User: Here is the target, holo-[acyl-carrier-protein] synthase from Actinomycetota: MIGIGIDLVDVDRFRNSLLRTPKLKERLFCPEEQKYAELQSDPTERYAARFAAKEAVLKALGLGLGSISFHDIEVVHGVSGEPSLRLHHKAIEIASEAGVEKWLLTLTHTQRTAAAVAVAL

And here is the starting 88-residue minibinder: SNEYFRREFSPEELKEFLELAASWGKYLGSFEDLREYKRKGIPLTLEELIDLIGKHYGDPEFVRELKEAMKDPEYRRRWEEVIDAYNQ

Backbone model:
């Protein structure tokens, strides 16, 4: 195991941030992540969970904010609906140089809190 | 800081992003914390991981909700994969 990261995001704070600054969606999330979140009438928990996942990846690699674009860390879903990670561009290179061969991703949330755990293997 | 953030974010967008990331505290996300456990040969249990989460985030309500969710076997299995990966 190369590293583990966990992040918790307050759902109401995330909702308010998206209301104040709607363009954050395009800055932080890939089109398919937006499509998936917007299947819900209130998409906030899905967005907050994806934000938490991207932060968890940086923490697992021991990197600071700004080291990797959040667009380059994508949460995807397989046929069974389980979440996983797809890295893009420089994020692929950074993870490979750290010795990462695969990722485990777990997402959860309560009404107040979205959480993500990312394990770099 | 990364030039990407300076080029792609307005000042207002960056401020909002950083406020959302304000919970970026000192947590079990660095190689140092878990590499130290691994280096000492200390096996990690799920209970110890939950305790470390509670210690670093200081949110006992989240810890209680996490423990309640662990009663679902499929949810617990996903966390057990994390522990298995750590102990290998």
């Amino acid at each position: 195991m190369i590293g583990i990261g966990i992040d918790l995001v307050d759902v109401d704070r995330f909702r308010n941030s998206l209301l104040r600054t709607p363009k954050l969606k395009e800055r932080l999330f890939c089109p398919e992540e937006q499509k998936y979140a917007e299947l819900q009438s209130d998409p906030t928990e899905r967005y907050a969970a994806r934000f938490a996942a991207k932060e968890a990846v940086l923490k697992a690699l021991g990197l600071g904010l700004g080291s990797i674009s959040f667009h380059d860390i994508e949460v995807v879903h397989g046929v069974s609906g389980e979440p996983s990670l797809r890295l893009h561009h420089k994020a692929i290179e950074i993870a490979s140089e750290a010795g990462v061969e695969k990722w485990l991703l777990t997402l959860t949330h309560t009404q107040r809190t979205a959480a993500a755990v990312a394990v770099a293997l | 800081s990364n030039e990407y953030f300076r080029r792609e974010f307005s000042p207002e967008e960056l401020k909002e992003f950083l406020e959302l990331a304000a919970s970026w505290g000192k947590y079990l996300g660095s190689f140092e914390d878990l590499r130290e456990y691994k280096r000492k040969g200390i096996p990690l249990t799920l209970e110890e991981l939950i305790d470390l989460i509670g210690k670093h985030y200081g949110d006992p309500e989240f810890v209680r909700e996490l423990k309640e969710a662990m009663k679902d076997p499929e949810y617990r299995r996903r966390w057990e994969e994390v522990i298995d990966a750590y102990n290998q």

Where does it sit?

Expert: It spans a helical patch of the target around Phe51, the loop carrying Leu65, and strands bearing Ile6, Leu8, Thr106 and Val117. All structures and binding outcomes here are computed, without experimental backing.

User: In binder helix 3, Ser30 has no steady target contact. Is the S30I mutant a tighter or looser binder?

Expert: Much tighter, by prediction, so it becomes the baseline. Ile30 rests against target Ile6, probably burying hydrophobic surface that a small, polar serine cannot cover.

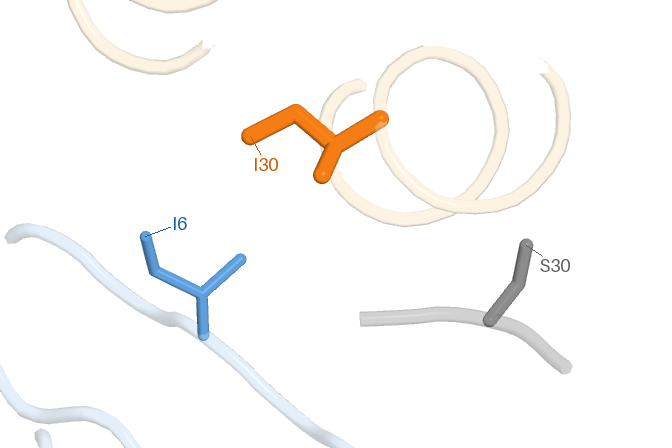
S30I beside target Ile6, with the old side chain gray, the new one orange and target residues blue. Throughout, dashed lines are the polar contacts of just the one model drawn; a bond that most other predictions lack is treated as absent in the text.

User: Ala85, in helix 6, touches target Leu121. Would A85W compromise the hold?

Expert: Yes, the predicted hold weakens sharply. Trp85 reaches target Lys102, Leu104 and Leu121, but binder Ile30 and Arg78 lose contacts. Its bulk may shift the binder.

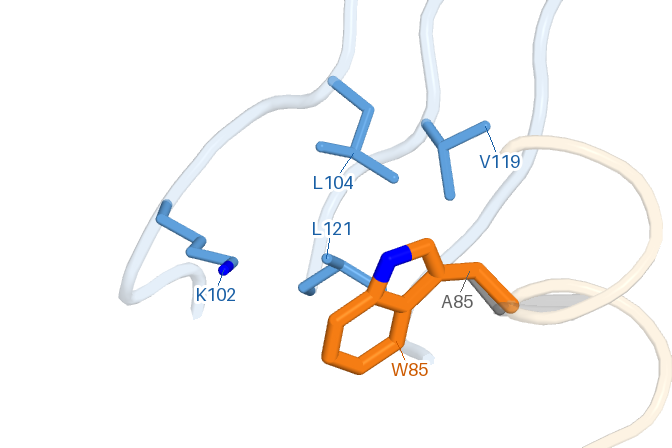
A85W with target Lys102, Leu104, Val119 and Leu121.

User: Binder Ala21 touches target Leu65, while binder Arg78 hydrogen-bonds to the target backbone at Pro83 and Leu105. Do A21N and R78Y reduce affinity?

Expert: Yes, predicted affinity falls. Asn21 meets target Phe51 and Leu65, and Tyr78 only grazes the target. An amide in greasy surroundings or the lost hydrogen bonds could be responsible.

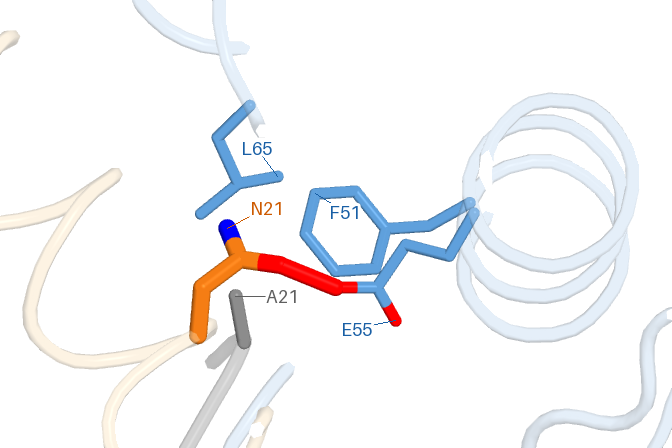
A21N with target Phe51, Glu55 and Leu65.

User: The backbone of binder Glu8 hydrogen-bonds to target Arg27, and binder Phe17 nestles among target Leu28, Phe51, Leu65 and Phe70. Is E8V with F17D tighter or looser?

Expert: Far looser in the prediction, which cannot place the binder reliably. Burying aspartate's charge in a hydrophobic pocket is the likelier cause, though the mutations come together.

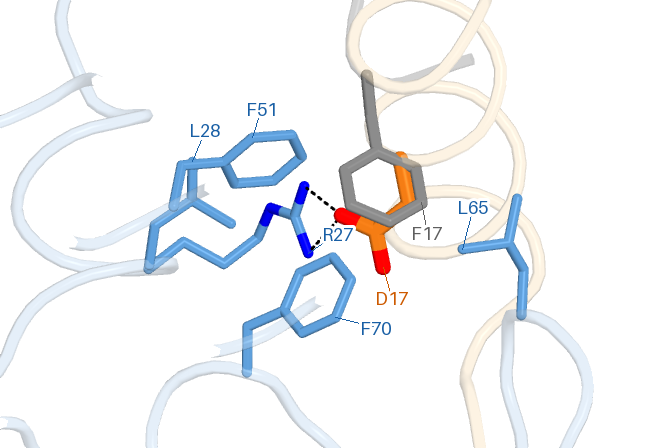
F17D with target Leu28, Phe51, Leu65 and Phe70.

User: Glu13, in helix 2, touches target Thr21 and forms a salt bridge with target Arg27. Would E13Y weaken the hold?

Expert: Yes, a severe loss is predicted, and no dependable binding arrangement emerges. Tyrosine cannot replace the charge pairing, which may anchor this helix.

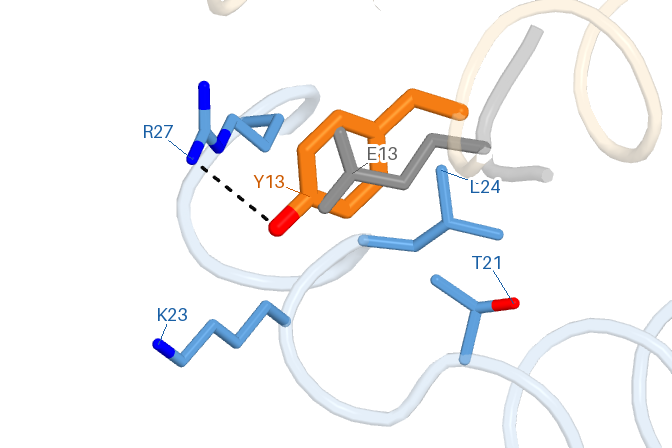
E13Y with target Thr21, Lys23, Leu24 and Arg27.

User: Ile53, in helix 4, lies against target Leu8. Does I53L reduce affinity?

Expert: No, predicted affinity is about level, so Ile53 stays. Leucine brushes target Ile6 and Leu8, probably offering similar hydrophobic cover.

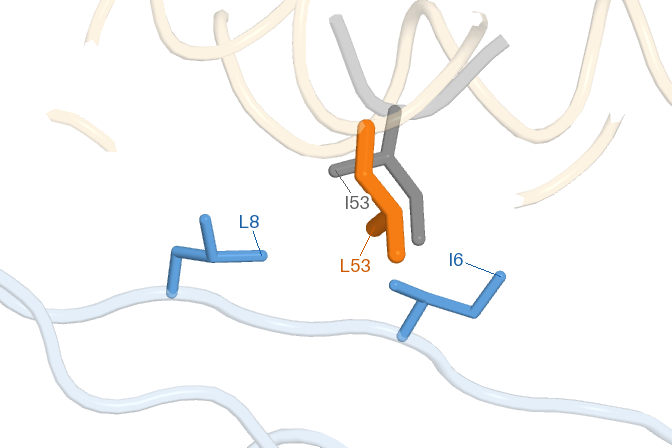
I53L with target Ile6 and Leu8.

User: Binder Phe17 occupies that hydrophobic pocket, and binder Tyr75 hydrogen-bonds to target Thr108 and the Leu107 backbone. Is F17L with Y75M tighter or looser?

Expert: Tighter, as modelled, and both join the baseline. Leu17 keeps target Phe51 and Phe70, binder Tyr4 and Phe9 gain contact with that Phe70, and Met75 skims the target. A smaller residue may let its neighbours settle closer, but neither mutation earns separate credit.

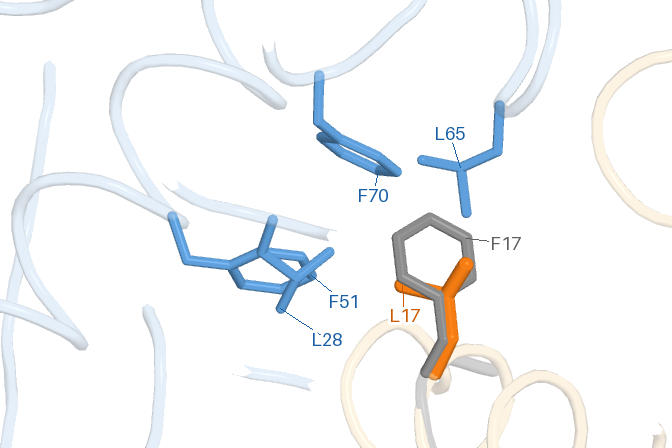
F17L with target Leu28, Phe51, Leu65 and Phe70.

User: In helix 6, Arg78 touches target Glu82, while Trp79 covers target Val117 and hydrogen-bonds to target Thr106 and Thr108. Would R78F with W79L compromise the hold?

Expert: Yes, the expected loss is large. Phe78 spreads across the target's strands, but Leu79 retains only target Val117. Added hydrophobic contact apparently cannot replace the original shapes and hydrogen bonds.

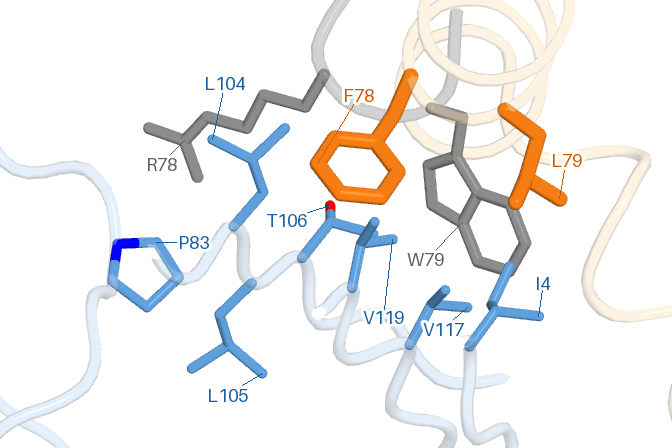
R78F and W79L with target Leu104, Leu105, Thr106, Val117 and Val119.

User: Phe5, in helix 1, rests on target Leu65 and Gly66. Does F5L reduce affinity?

Expert: No, it raises predicted affinity and enters the baseline. Leu5 touches the same residues, so the contacts offer no clear explanation.

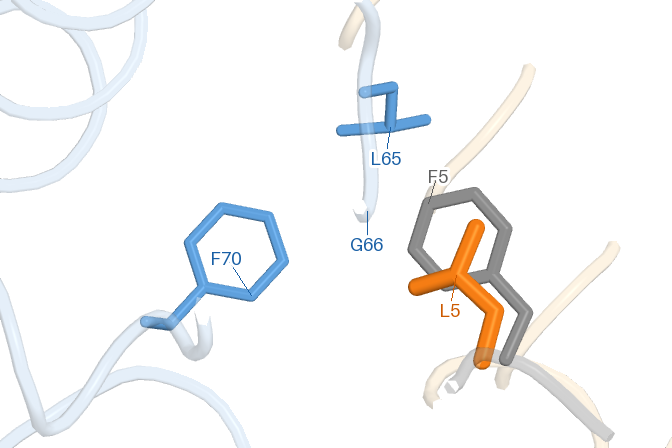
F5L with target Leu65, Gly66 and Phe70.

User: Phe9, in a binder loop, contacts target Leu24, Arg27, Leu28 and Phe70. Is F9D tighter or looser?

Expert: Looser, by prediction. Asp9 forms a salt bridge with target Arg27, which seemingly fails to repay the lost hydrophobic packing.

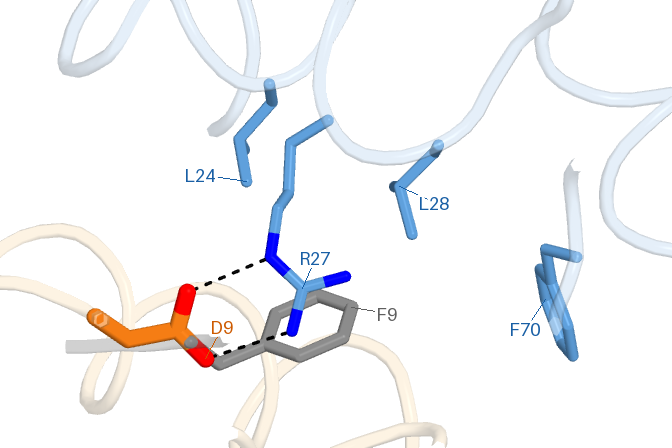
F9D with target Leu24, Arg27, Leu28 and Phe70.

User: Binder Glu65 hydrogen-bonds to target Thr110 and pairs with target Arg112; binder Val82 touches target Thr106, Val117 and Val119. Would E65Q with V82M weaken the hold?

Expert: Yes, the modelled hold loosens. Gln65 keeps the hydrogen bond without the salt bridge, and Met82 extends to target Leu104 and Leu105. Lost charge or crowding by methionine could explain it.

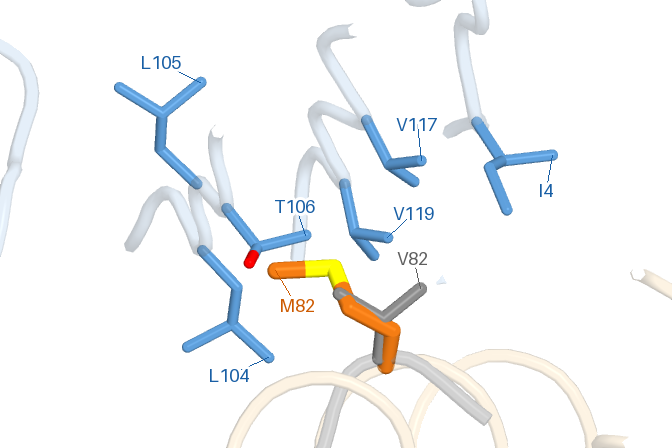
V82M with target Leu104, Leu105, Thr106, Val117 and Val119.

User: Near Glu65 and its salt bridge in helix 5, Ala69 grazes target Thr108. Do E65T and A69Q reduce affinity?

Expert: No, computed affinity hardly moves, and the baseline stands. Thr65 touches target Thr110, while Gln69 hydrogen-bonds to target Thr108 and the His109 backbone. Either these bonds compensate or the salt bridge matters little.

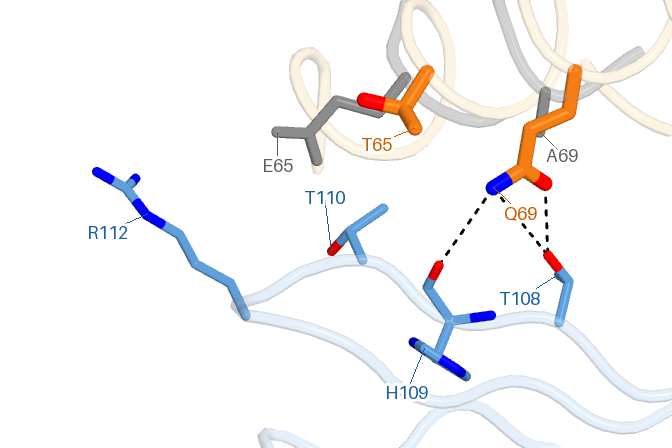
E65T and A69Q with target Thr108, His109, Thr110 and Arg112.

User: Binder Met75 lightly touches target Leu107 and Thr108. Is M75S, with E65H replacing that same glutamate, tighter or looser?

Expert: Neither; predicted affinity roughly matches the baseline, which stays. His65 hydrogen-bonds to target Thr108, and Ser75 has no steady partner. The salt bridge again looks replaceable, casting suspicion on V82M in the earlier pair.

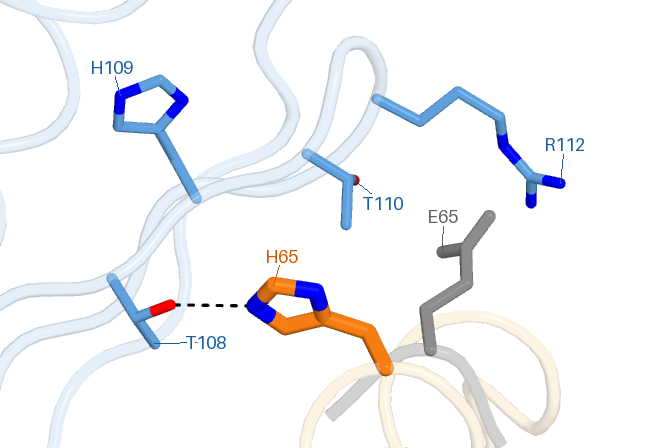
E65H with target Thr108, His109, Thr110 and Arg112.

User: Binder Trp79 lies across target Thr106, Thr108 and Val117, hydrogen-bonding to the first. Would W79S compromise the hold?

Expert: Yes, the predicted hold is far weaker. Ser79 scarcely reaches target Thr106, suggesting that the broad indole ring is an anchor on these strands.

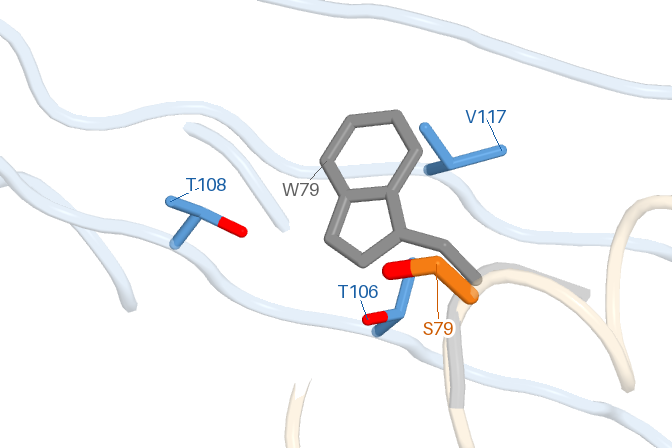
W79S with target Thr106, Thr108 and Val117.

User: Binder Tyr4 hydrogen-bonds to target Ser69 and the Phe70 backbone, and binder Tyr57 touches target Leu8. Do Y4F and Y57F reduce affinity?

Expert: No, expected affinity is about the same, and both tyrosines stay. Phe4 still meets target Gly66 and Ser69, and Phe57 target Leu8, so the hydroxyls seem to add little in this baseline.

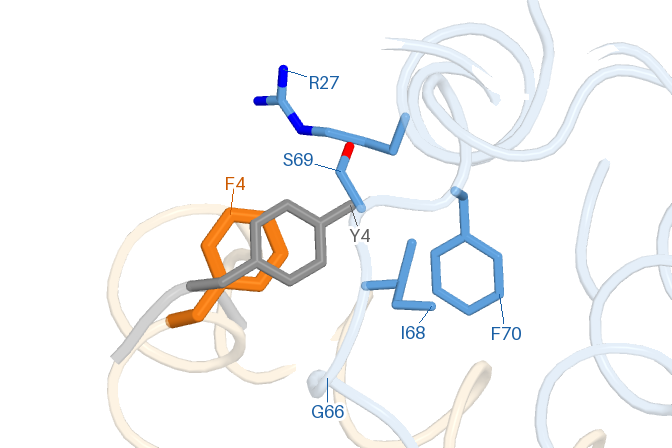
Y4F with target Gly66, Ser69 and Phe70.

User: Phe62, in helix 5, contacts target Leu8, Thr110, Thr113 and Ala115; Tyr86, in helix 6, contacts target Met1 and Ile4. Is F62A with Y86F tighter or looser?

Expert: Tighter, by prediction, and both carry forward. Ala62 makes only glancing contact, Phe86 keeps target Met1, and binder Tyr57 gains hydrogen bonds to target Asp7 and the Leu8 backbone. Removing a ring may give Tyr57 room, though neither mutation is isolated.

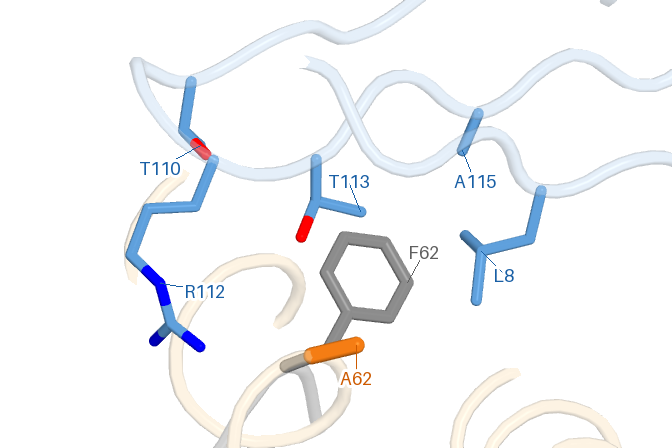
F62A with target Leu8, Thr110, Thr113 and Ala115.

User: Glu8, in helix 1, bonds to target Arg27 through its own backbone. Would E8Q weaken the hold?

Expert: Unlikely; the modelled hold is similar, and Glu8 stays. Gln8 keeps that bond, presumably because it needs no particular side chain.

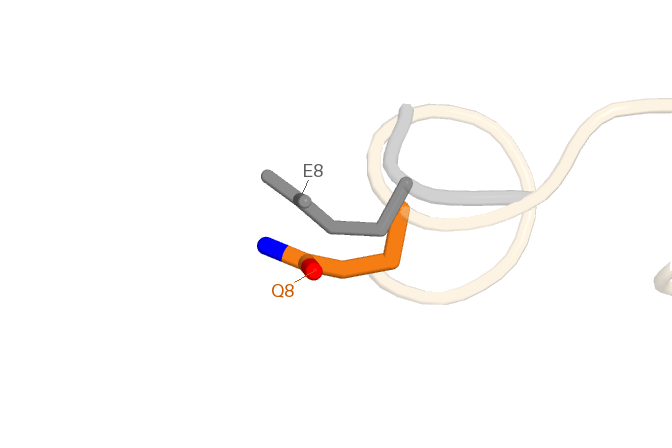
E8Q, with no target residue close enough to draw.

User: Binder Met75 now rests on target Thr108. Does M75A reduce affinity?

Expert: No, predicted affinity is essentially unchanged, and Met75 stays. Ala75 makes no steady contact, so, as with serine, this position appears to contribute little.

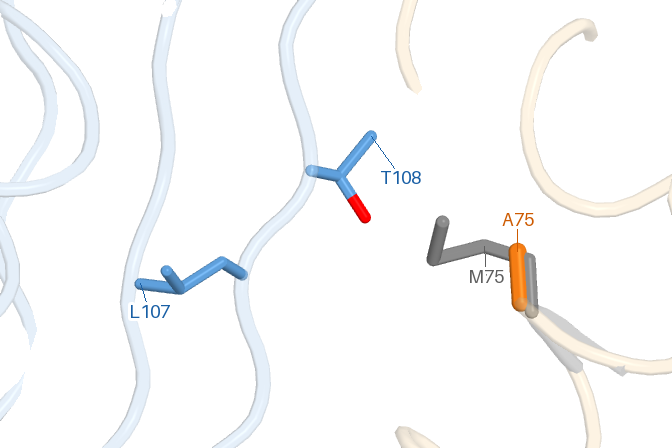
M75A with target Leu107 and Thr108.

User: Which design comes out best, and what does this target want?

Expert: The best carries F5L, F17L, S30I, F62A, Y75M and Y86F, and is predicted to bind far better than the start: SNEYLRREFSPEELKELLELAASWGKYLGIFEDLREYKRKGIPLTLEELIDLIGKHYGDPEAVRELKEAMKDPEMRRRWEEVIDAFNQ

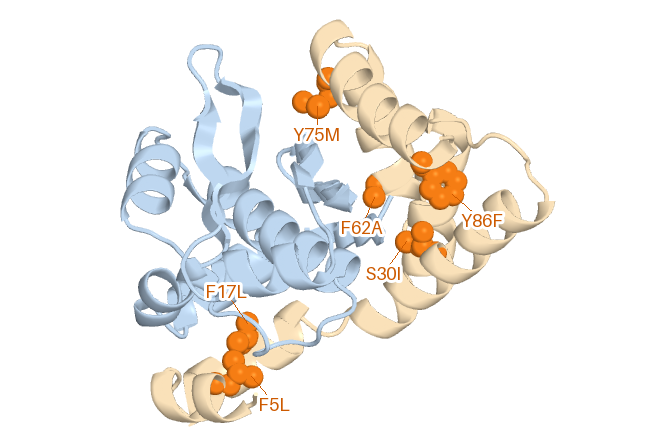
The final complex, with the target pale blue, the binder pale orange and side chains that differ from the start as orange spheres.

On the target's helical patch and adjoining loop, the predictions favor hydrophobic binder residues, namely Leu5, Phe9 and Leu17, with Glu13 pairing with target Arg27. On the strands, they favor Ile30 against target Ile6 and the large, hydrogen-bonding Trp79 over target Thr106, Thr108 and Val117. Paired mutations suggest, less firmly, small residues at binder positions 21 and 62, arginine at 78, valine at 82 and phenylalanine at 86. Positions 65 and 75 appear tolerant.

The predictions disfavor aspartate in the hydrophobic patch, trading Glu13 for an aromatic, shrinking Trp79 and putting tryptophan at position 85. Touching more of the target does not by itself improve predicted binding.